User: The target is a cupin type-2 domain-containing protein from Actinomycetes, possibly a single domain of it: MLSREIVMDQKLPEPLAVQRVEIRRITIAPGYAAGLHVHNGPVFGSIETGSAVYQVEGEAETVLRPGDVFYEPEGVRVARFDAREDGVTFLGYFLLADGVNAELVIPTT

The starting design is a 68-residue minibinder: STVVTAPGLEVRIDPGPVTLRVRPNFDARAEAPRIRAALRRELGPENADLIDRIMGSIAAFSNADLRR

Predicted starting complex, target first:
């Protein structure tokens, strides 16, 4: 049997000239808190194992579990992406323009 | 701005933000002591929490466990 489901259908706020998609498998150990951060391009991701607390600044927290997908908009302040007691491993898909490397920005204000 | 670098890593320190570029093959375990020392020099001991956040992000993006 073939089964299909739309898990996410995300419209970007503006057209984006994407020339590269970089995929990283990222593991965050229990007790690590990433803190407030911003990416220089949209990031889509999928949780493989463990769980994380996810929160855009000013919005409610949610818990991401295996099979959940997430979207971090370019330029948006993500207050939390924190591994819970079981840690978290996820794939992060970085959509990038030609010649652009993925960045993580830690605002200090 | 001040820049702390190693092969596969760039940490740019500006008045407001700290920007990280970490290649997936960066050897964070080998480089961690030097990077911590450089960050402590540039940011000062009063920014220990920020330095820990920077090192944690470097570790995560390079799939290293610096806390053992």
């Amino acid at each position: 049997m073939l089964s299909r489901e739309i898990v996410m259908d995300q419209k970007l706020p503006e057209p984006l000239a994407v020339q590269r998609v970089e995929i990283r498998r990222i593991t965050i150990a229990p007790g690590y808190a990433a803190g407030l951060h911003v990416h220089n391009g949209p990031v889509f991701g999928s949780i493989e194992t463990g769980s994380a607390v996810y929160q855009v600044e000013g919005e409610a927290e949610t818990v991401l579990r295996p099979g959940d997908v997430f979207y971090e908009p370019e330029g948006v302040r993500v207050a939390r992406f924190d591994a819970r007691e079981d840690g978290v491993t996820f794939l992060g898909y970085f959509l990038l323009a030609d010649g652009v490397n993925a960045e993580l920005v830690i605002p200090t204000t | 701005s001040t820049v702390v670098t190693a092969p596969g890593l760039e940490v740019r320190i500006d008045p407001g933000p700290v920007t990280l570029r970490v290649r997936p093959n960066f050897d964070a375990r080998a480089e961690a002591p030097r990077i911590r020392a450089a960050l402590r020099r540039e940011l000062g001991p009063e920014n220990a929490d920020l330095i820990d956040r920077i090192m944690g992000s470097i570790a995560a993006f390079s799939n290293a466990d610096l806390r053992r």

How does it sit?

Reply: The binder's third strand pairs with the target's, Val18 to target Ile106 and Leu20 to target Leu104. Its second helix and the following loop lie across target Ile26, Leu104 and the loop around Tyr32. All structures and outcomes here are computed, with no experiment behind them. Each variant is compared with the reference, the best design so far.

User: Binder Val22 hydrogen-bonds through its backbone to target Arg24. Is p.Val22Ser predicted to bind better?

Reply: No, predicted worse. Serine keeps that bond and adds another to Arg24, while binder Pro24 loses contact with it. Valine's greater strand preference may contribute, but the contacts offer no clear explanation.

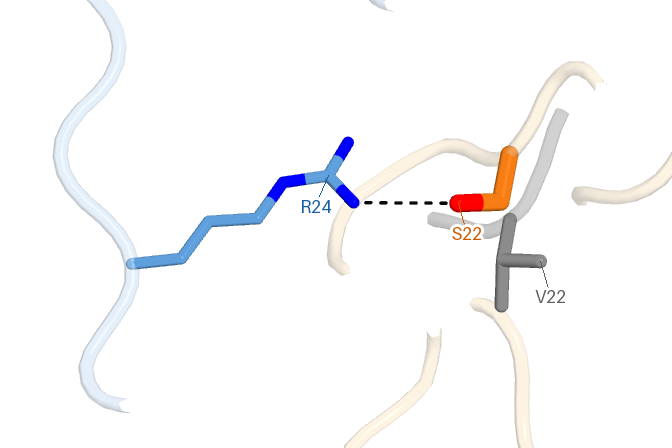
The p.Val22Ser edit beside target Arg24, with old side chains gray, new ones orange and target residues blue. The close-ups each come from a single predicted structure, whose polar contacts are dashed; the text goes by what most predictions agree on, which may be fewer bonds.

User: Binder Pro15 grazes target Thr108, and Gly16 hydrogen-bonds to it through the backbone. Weaker or stronger with p.Pro15Gln and p.Gly16Leu?

Reply: Much weaker, by prediction, and the binder cannot be placed reliably. This loop may need glycine's flexibility or proline's constraint; the paired edits cannot separate the two.

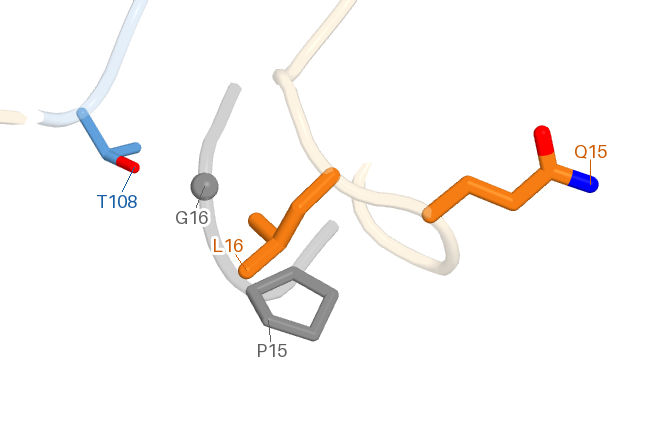
The p.Pro15Gln and p.Gly16Leu edits near target Thr108.

User: Binder Arg67 bonds to target Pro30's backbone and rests on Tyr32. Evaluate the effect of p.Arg67Lys on affinity.

Reply: No discernible effect is predicted. Lysine makes no lasting contact, which suggests that the arginine's interactions near the chain end contribute little.

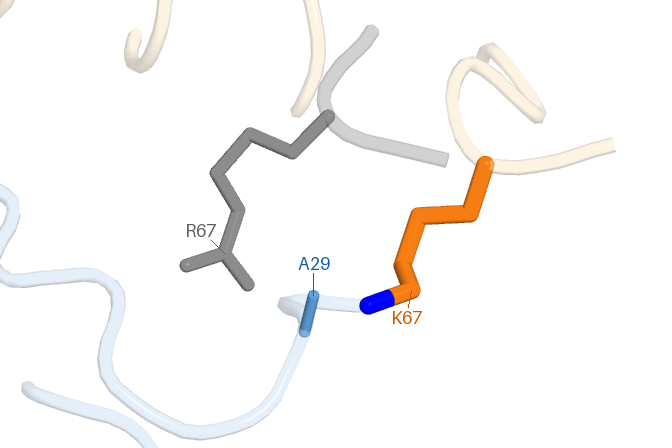
The p.Arg67Lys edit near target Ala29, with the old binder laid onto the new pose.

User: Binder Phe61 lies against target Ile26 and Leu104. Does p.Phe61Thr, together with p.Arg67Met at the Pro30 and Tyr32 contact, bring stronger binding?

Reply: No, predicted binding weakens. Thr61 only brushes target Arg24 and Leu104, and Met67 brushes Ala29. Losing the ring from a hydrophobic patch is the likelier cause, since position 67 tolerates lysine, though neither edit is isolated.

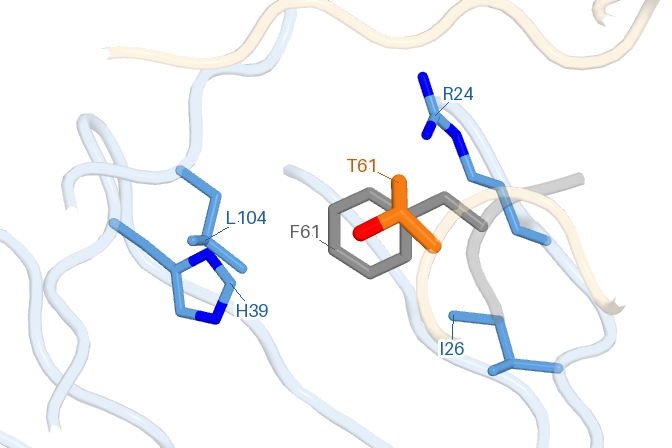
The p.Phe61Thr edit with target Arg24, Ile26, His39 and Leu104.

User: Is p.Phe61Gly alone, at that same Ile26 and Leu104 contact, predicted to bind better?

Reply: No, predicted far worse. Glycine holds no steady contact, and new packing of binder Pro17 on target Val105 and binder Ile54 on target Ile106 does not compensate. The patch probably needs a large nonpolar side chain, and glycine may also loosen the helix.

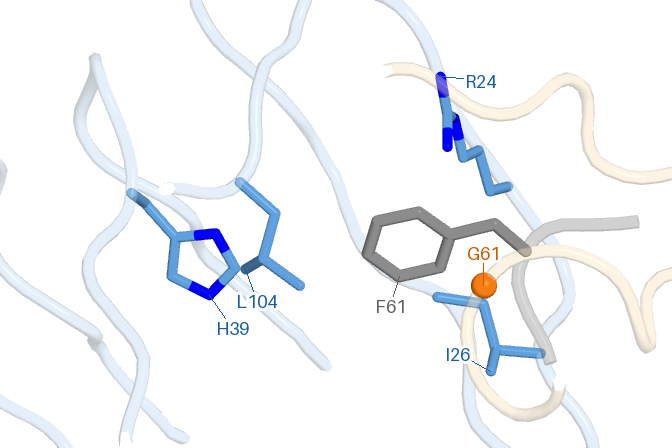
The p.Phe61Gly edit with target Arg24, Ile26, His39 and Leu104.

User: Binder Ala60, in the same helix, lightly touches target Ile26, Thr27 and Ile28. Weaker or stronger with p.Ala60Gly?

Reply: Far weaker in the prediction, with no dependable placement. Such light contacts hardly explain it; alanine may be steadying the helix next to Phe61.

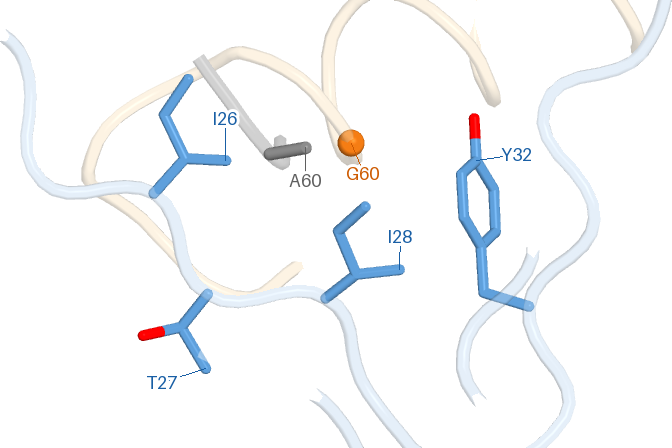
The p.Ala60Gly edit with target Ile26, Thr27, Ile28 and Tyr32.

User: Evaluate p.Arg67Glu, which reverses the charge of the binder residue touching target Pro30 and Tyr32.

Reply: Predicted affinity is essentially unchanged. Glutamate has no stable contact, and binder Pro24 leaves target Arg24. Charge at position 67 appears to matter little.

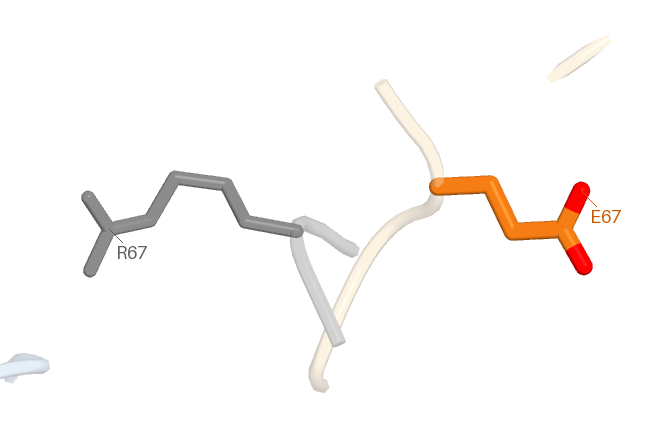
The p.Arg67Glu edit, with the old binder laid onto the new pose and no target residue close enough to draw.

User: Does p.Val22Arg, at the backbone bond to target Arg24, strengthen binding?

Reply: No, modelled binding weakens. The bond survives and binder Pro24 loses Arg24, while binder Arg53 gains a bond to target Pro107's backbone and binder Ala60 meets target Ile28. A positive charge near Arg24 may be unfavorable, though that would not explain serine's result.

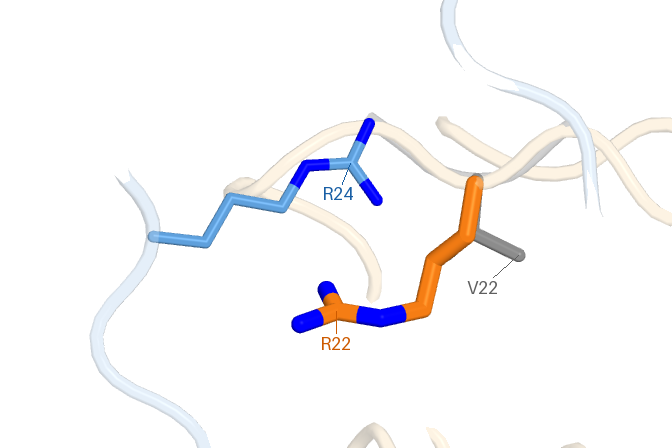
The p.Val22Arg edit beside target Arg24.

User: Binder Asn63 hydrogen-bonds to the backbone of target Arg25 and Thr27. Is p.Asn63Asp predicted to be better?

Reply: No, predicted worse. Aspartate keeps neither bond. Asparagine's amide both donates and accepts hydrogen bonds, which suits an exposed strand edge, so losing the donor is the probable cost.

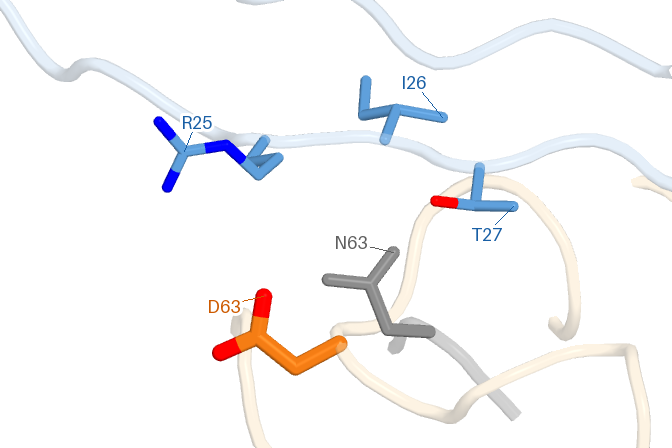
The p.Asn63Asp edit with target Arg25, Ile26 and Thr27.

User: Binder Leu20 pairs with target Leu104 and also presses against it. Weaker or stronger with p.Leu20Lys?

Reply: Predicted to be much weaker, and the binding arrangement becomes uncertain. A charge among these nonpolar side chains probably disrupts the strand pairing.

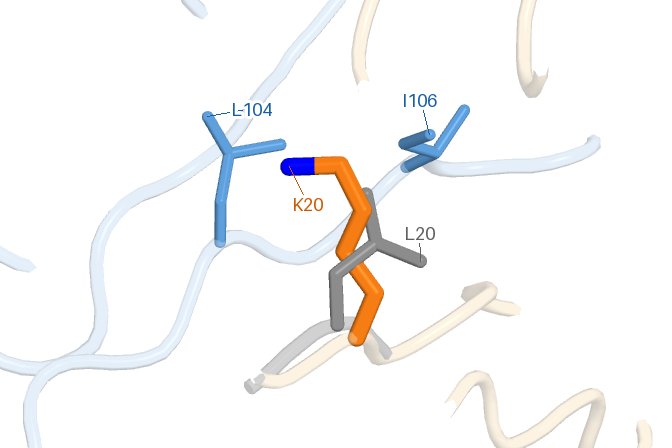
The p.Leu20Lys edit with target Leu104 and Ile106.

User: Evaluate p.Gly16Pro, where the binder's backbone bonds to target Thr108.

Reply: Predicted affinity falls sharply, and no reliable complex emerges. Proline lacks a backbone NH and restricts the loop. Together with the leucine-containing variant, this suggests the loop needs glycine's conformational freedom.

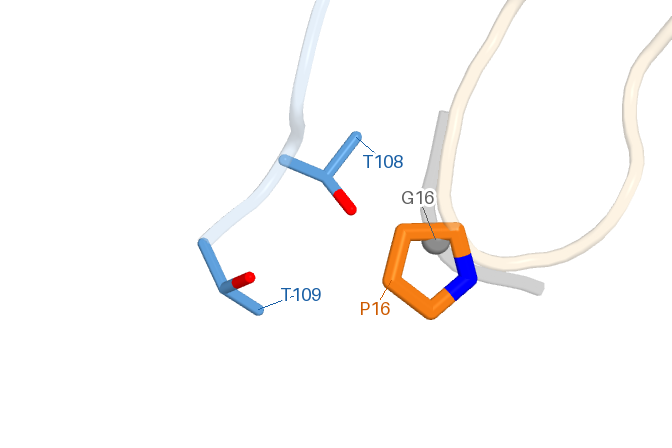
The p.Gly16Pro edit with target Thr108 and Thr109.

User: Binder Val22 bonds to target Arg24, and Phe61 covers target Ile26 and Leu104. Do p.Val22Ser and p.Phe61Met together strengthen binding?

Reply: No, computed binding weakens greatly. Ser22 again adds a bond to Arg24, but Met61 only skims that residue. Binder Pro24 shifts from Arg24 to target Glu22, and binder Arg21 meets target Asn101. The drop exceeds that of serine alone, suggesting that flexible methionine cannot replace the ring.

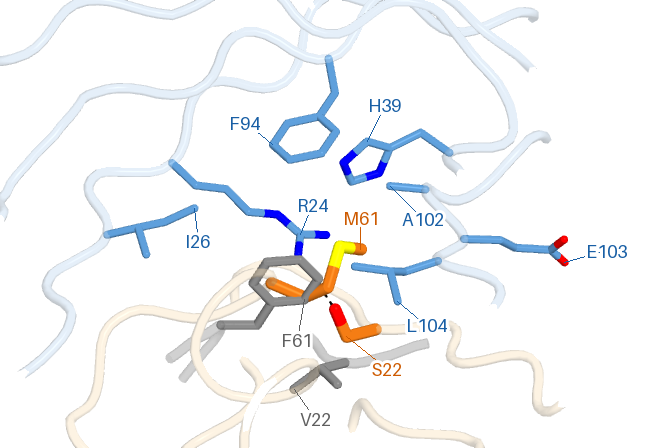
The p.Val22Ser and p.Phe61Met edits with target residues including Arg24, Ile26, Phe94 and Leu104.

User: Is p.Val22Gln, again at the backbone bond to target Arg24, predicted to be better?

Reply: No, predicted comparable. The bond persists. Binder Arg21 meets target Asn101, and binder Arg23 forms a salt bridge with target Glu22 but nears the like-charged target Arg20. Binder Pro24 loses Arg24 here too, so that loss alone cannot explain the serine and arginine results.

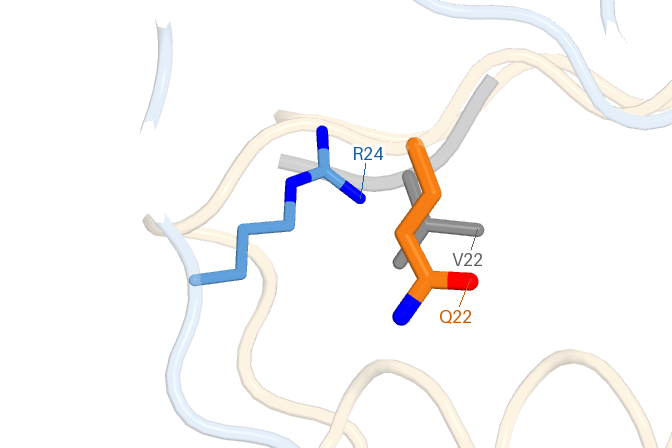
The p.Val22Gln edit beside target Arg24.

User: Binder Ser57, in the second helix, has a backbone hydrogen bond to target Tyr32. Weaker or stronger with p.Ser57His?

Reply: Stronger, by prediction, and it becomes the reference. Histidine bonds to the backbone of target Ala34 and Gly35 and nestles against Ala34, His37, Leu104 and Ile106. Binder Leu20 and Ile54 also reach Ile106, and binder Ala59 meets Tyr32. The ring seems to fill space serine leaves empty, while its nitrogens satisfy the loop's backbone.

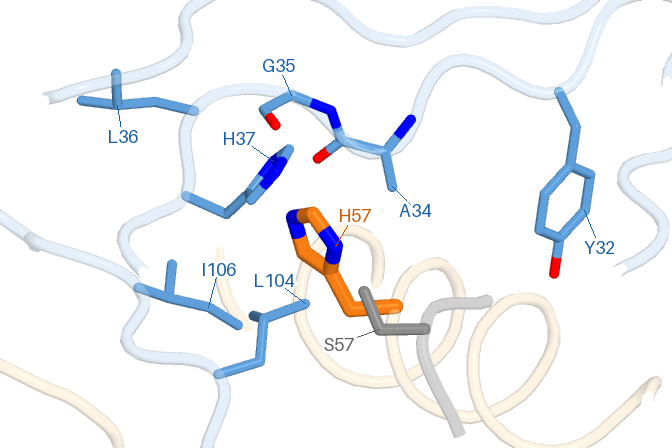
The p.Ser57His edit with target residues including Ala34, Gly35, His37, Leu104 and Ile106.

User: Binder Pro17, in the pairing strand, makes only glancing contact with target Val105 through Thr108. Evaluate p.Pro17Gln.

Reply: Predicted affinity increases, and the edit joins His57 in the reference. Glutamine lies against Val105 and bonds through its backbone to Thr108. Replacing proline probably lets the strand pair more comfortably.

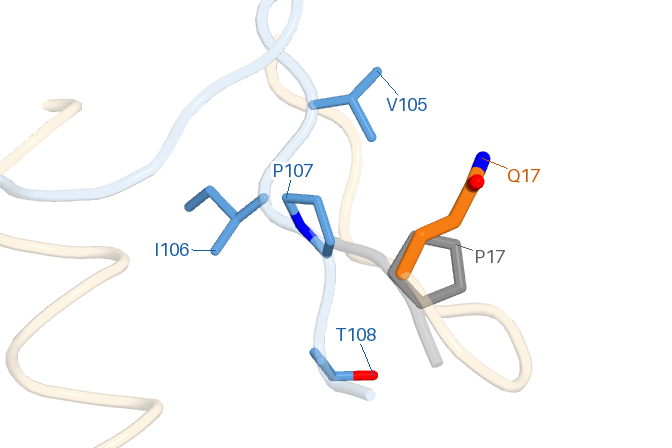
The p.Pro17Gln edit with target Val105, Ile106, Pro107 and Thr108.

User: Binder Gly56 grazes target Tyr32 and Ala34, and Ala59 has no steady contact in this reference. Do p.Gly56Arg and p.Ala59Gly strengthen binding?

Reply: Yes, stronger binding is predicted, and both are carried forward. Arg56 lies along Tyr32 and Ala34, bonding to Tyr32 and to target Ala33's backbone. Gly59 just brushes Tyr32, which binder Asp65 and Leu66 now also engage. Arginine's reach plausibly helps enclose this loop, but neither edit can be credited alone.

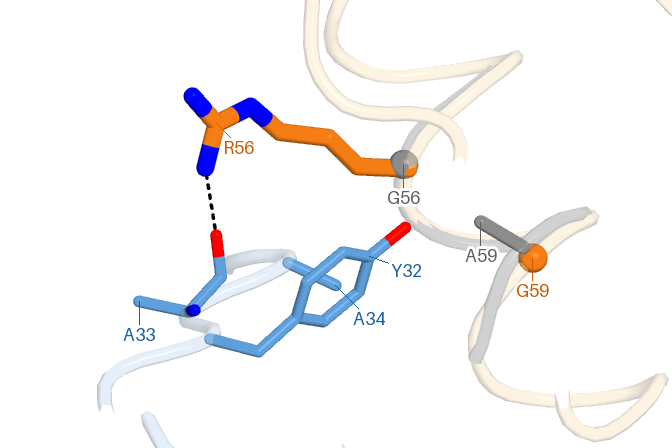
The p.Gly56Arg and p.Ala59Gly edits with target Tyr32, Ala33 and Ala34.

User: Binder Leu20 now touches target Ile106 as well as pairing and packing with Leu104. Is p.Leu20Phe predicted to be better?

Reply: No, predicted worse. Phenylalanine keeps those contacts, but binder Arg21 loses its salt bridge to target Glu103. The bulkier ring may nudge the strand out of position.

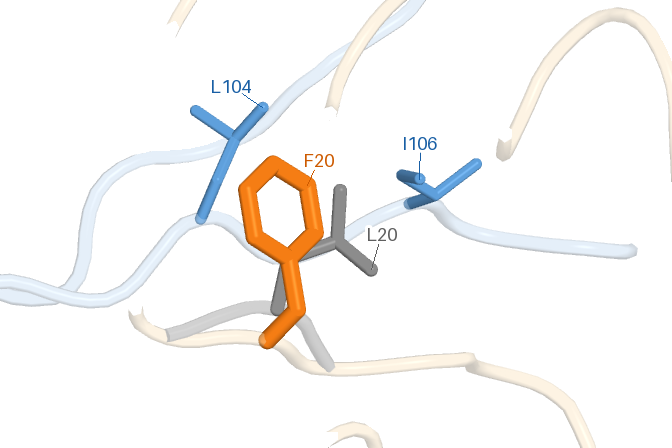
The p.Leu20Phe edit with target Leu104 and Ile106.

User: Binder Arg53 now bonds to target Pro107's backbone, and Asn63 touches target Ile26 while bonding to Arg25 and Thr27. Weaker or stronger with p.Arg53Asp and p.Asn63Asp?

Reply: Weaker, as modelled. Both aspartates lose the bonds and barely reach the target. Binder Leu50, Ile54 and Arg56 also lose contacts with target Thr108, Ile106 and Ala33, respectively. Missing hydrogen-bond donors are a plausible cause, but Asp63 alone already lowers predicted binding, so Asp53's share is unclear.

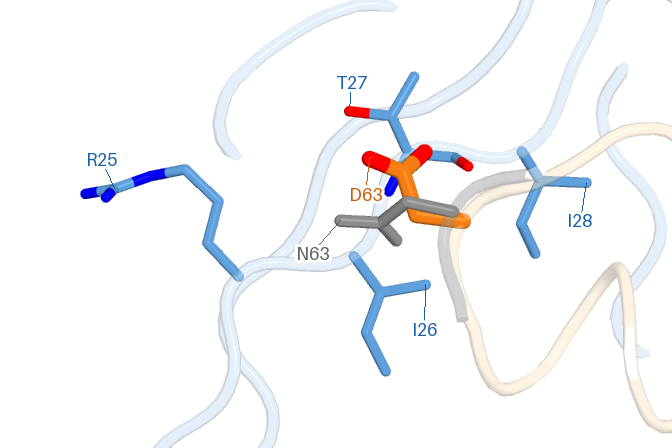
The p.Asn63Asp edit with target Arg25, Ile26, Thr27 and Ile28.

User: Which design is best overall?

Reply: The one carrying p.Pro17Gln, p.Gly56Arg, p.Ser57His and p.Ala59Gly. It is predicted to bind far better than the start, with a confidently modelled interface: STVVTAPGLEVRIDPGQVTLRVRPNFDARAEAPRIRAALRRELGPENADLIDRIMRHIGAFSNADLRR

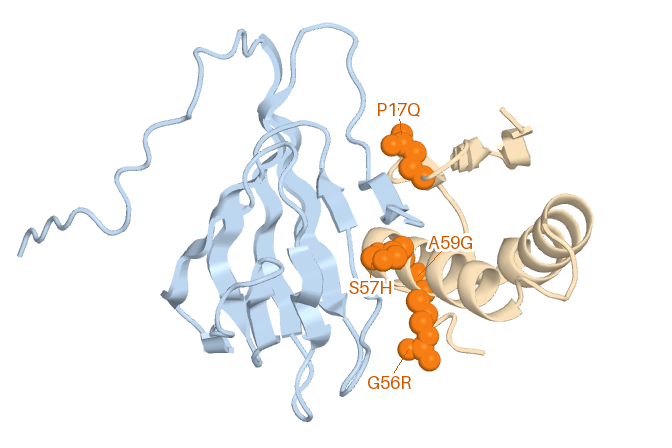
The final complex, with the target pale blue, the binder pale orange and side chains that differ from the start as orange spheres.

User: What does this target want from a binder?

Reply: The predictions favor a strand paired along target Leu104 to Thr108, with glycine at binder position 16, glutamine over proline at 17 and a medium-sized hydrophobe, leucine, at 20. In the helix, they favor histidine at 57, bridging the target's Ala34 loop and its Leu104 and Ile106; alanine at 60; and phenylalanine at 61, against target Ile26 and, in the final design, Arg24 and Phe94. Arg56 with Gly59 suits target Tyr32, and Asn63's amide suits the backbone of target Arg25 and Thr27.

Binder position 67 tolerates either charge, and 22 accepts valine or glutamine. The predictions disfavor proline at 16, lysine or phenylalanine at 20, serine or arginine at 22, glycine at 60, loss of the ring at 61 and aspartate at 63.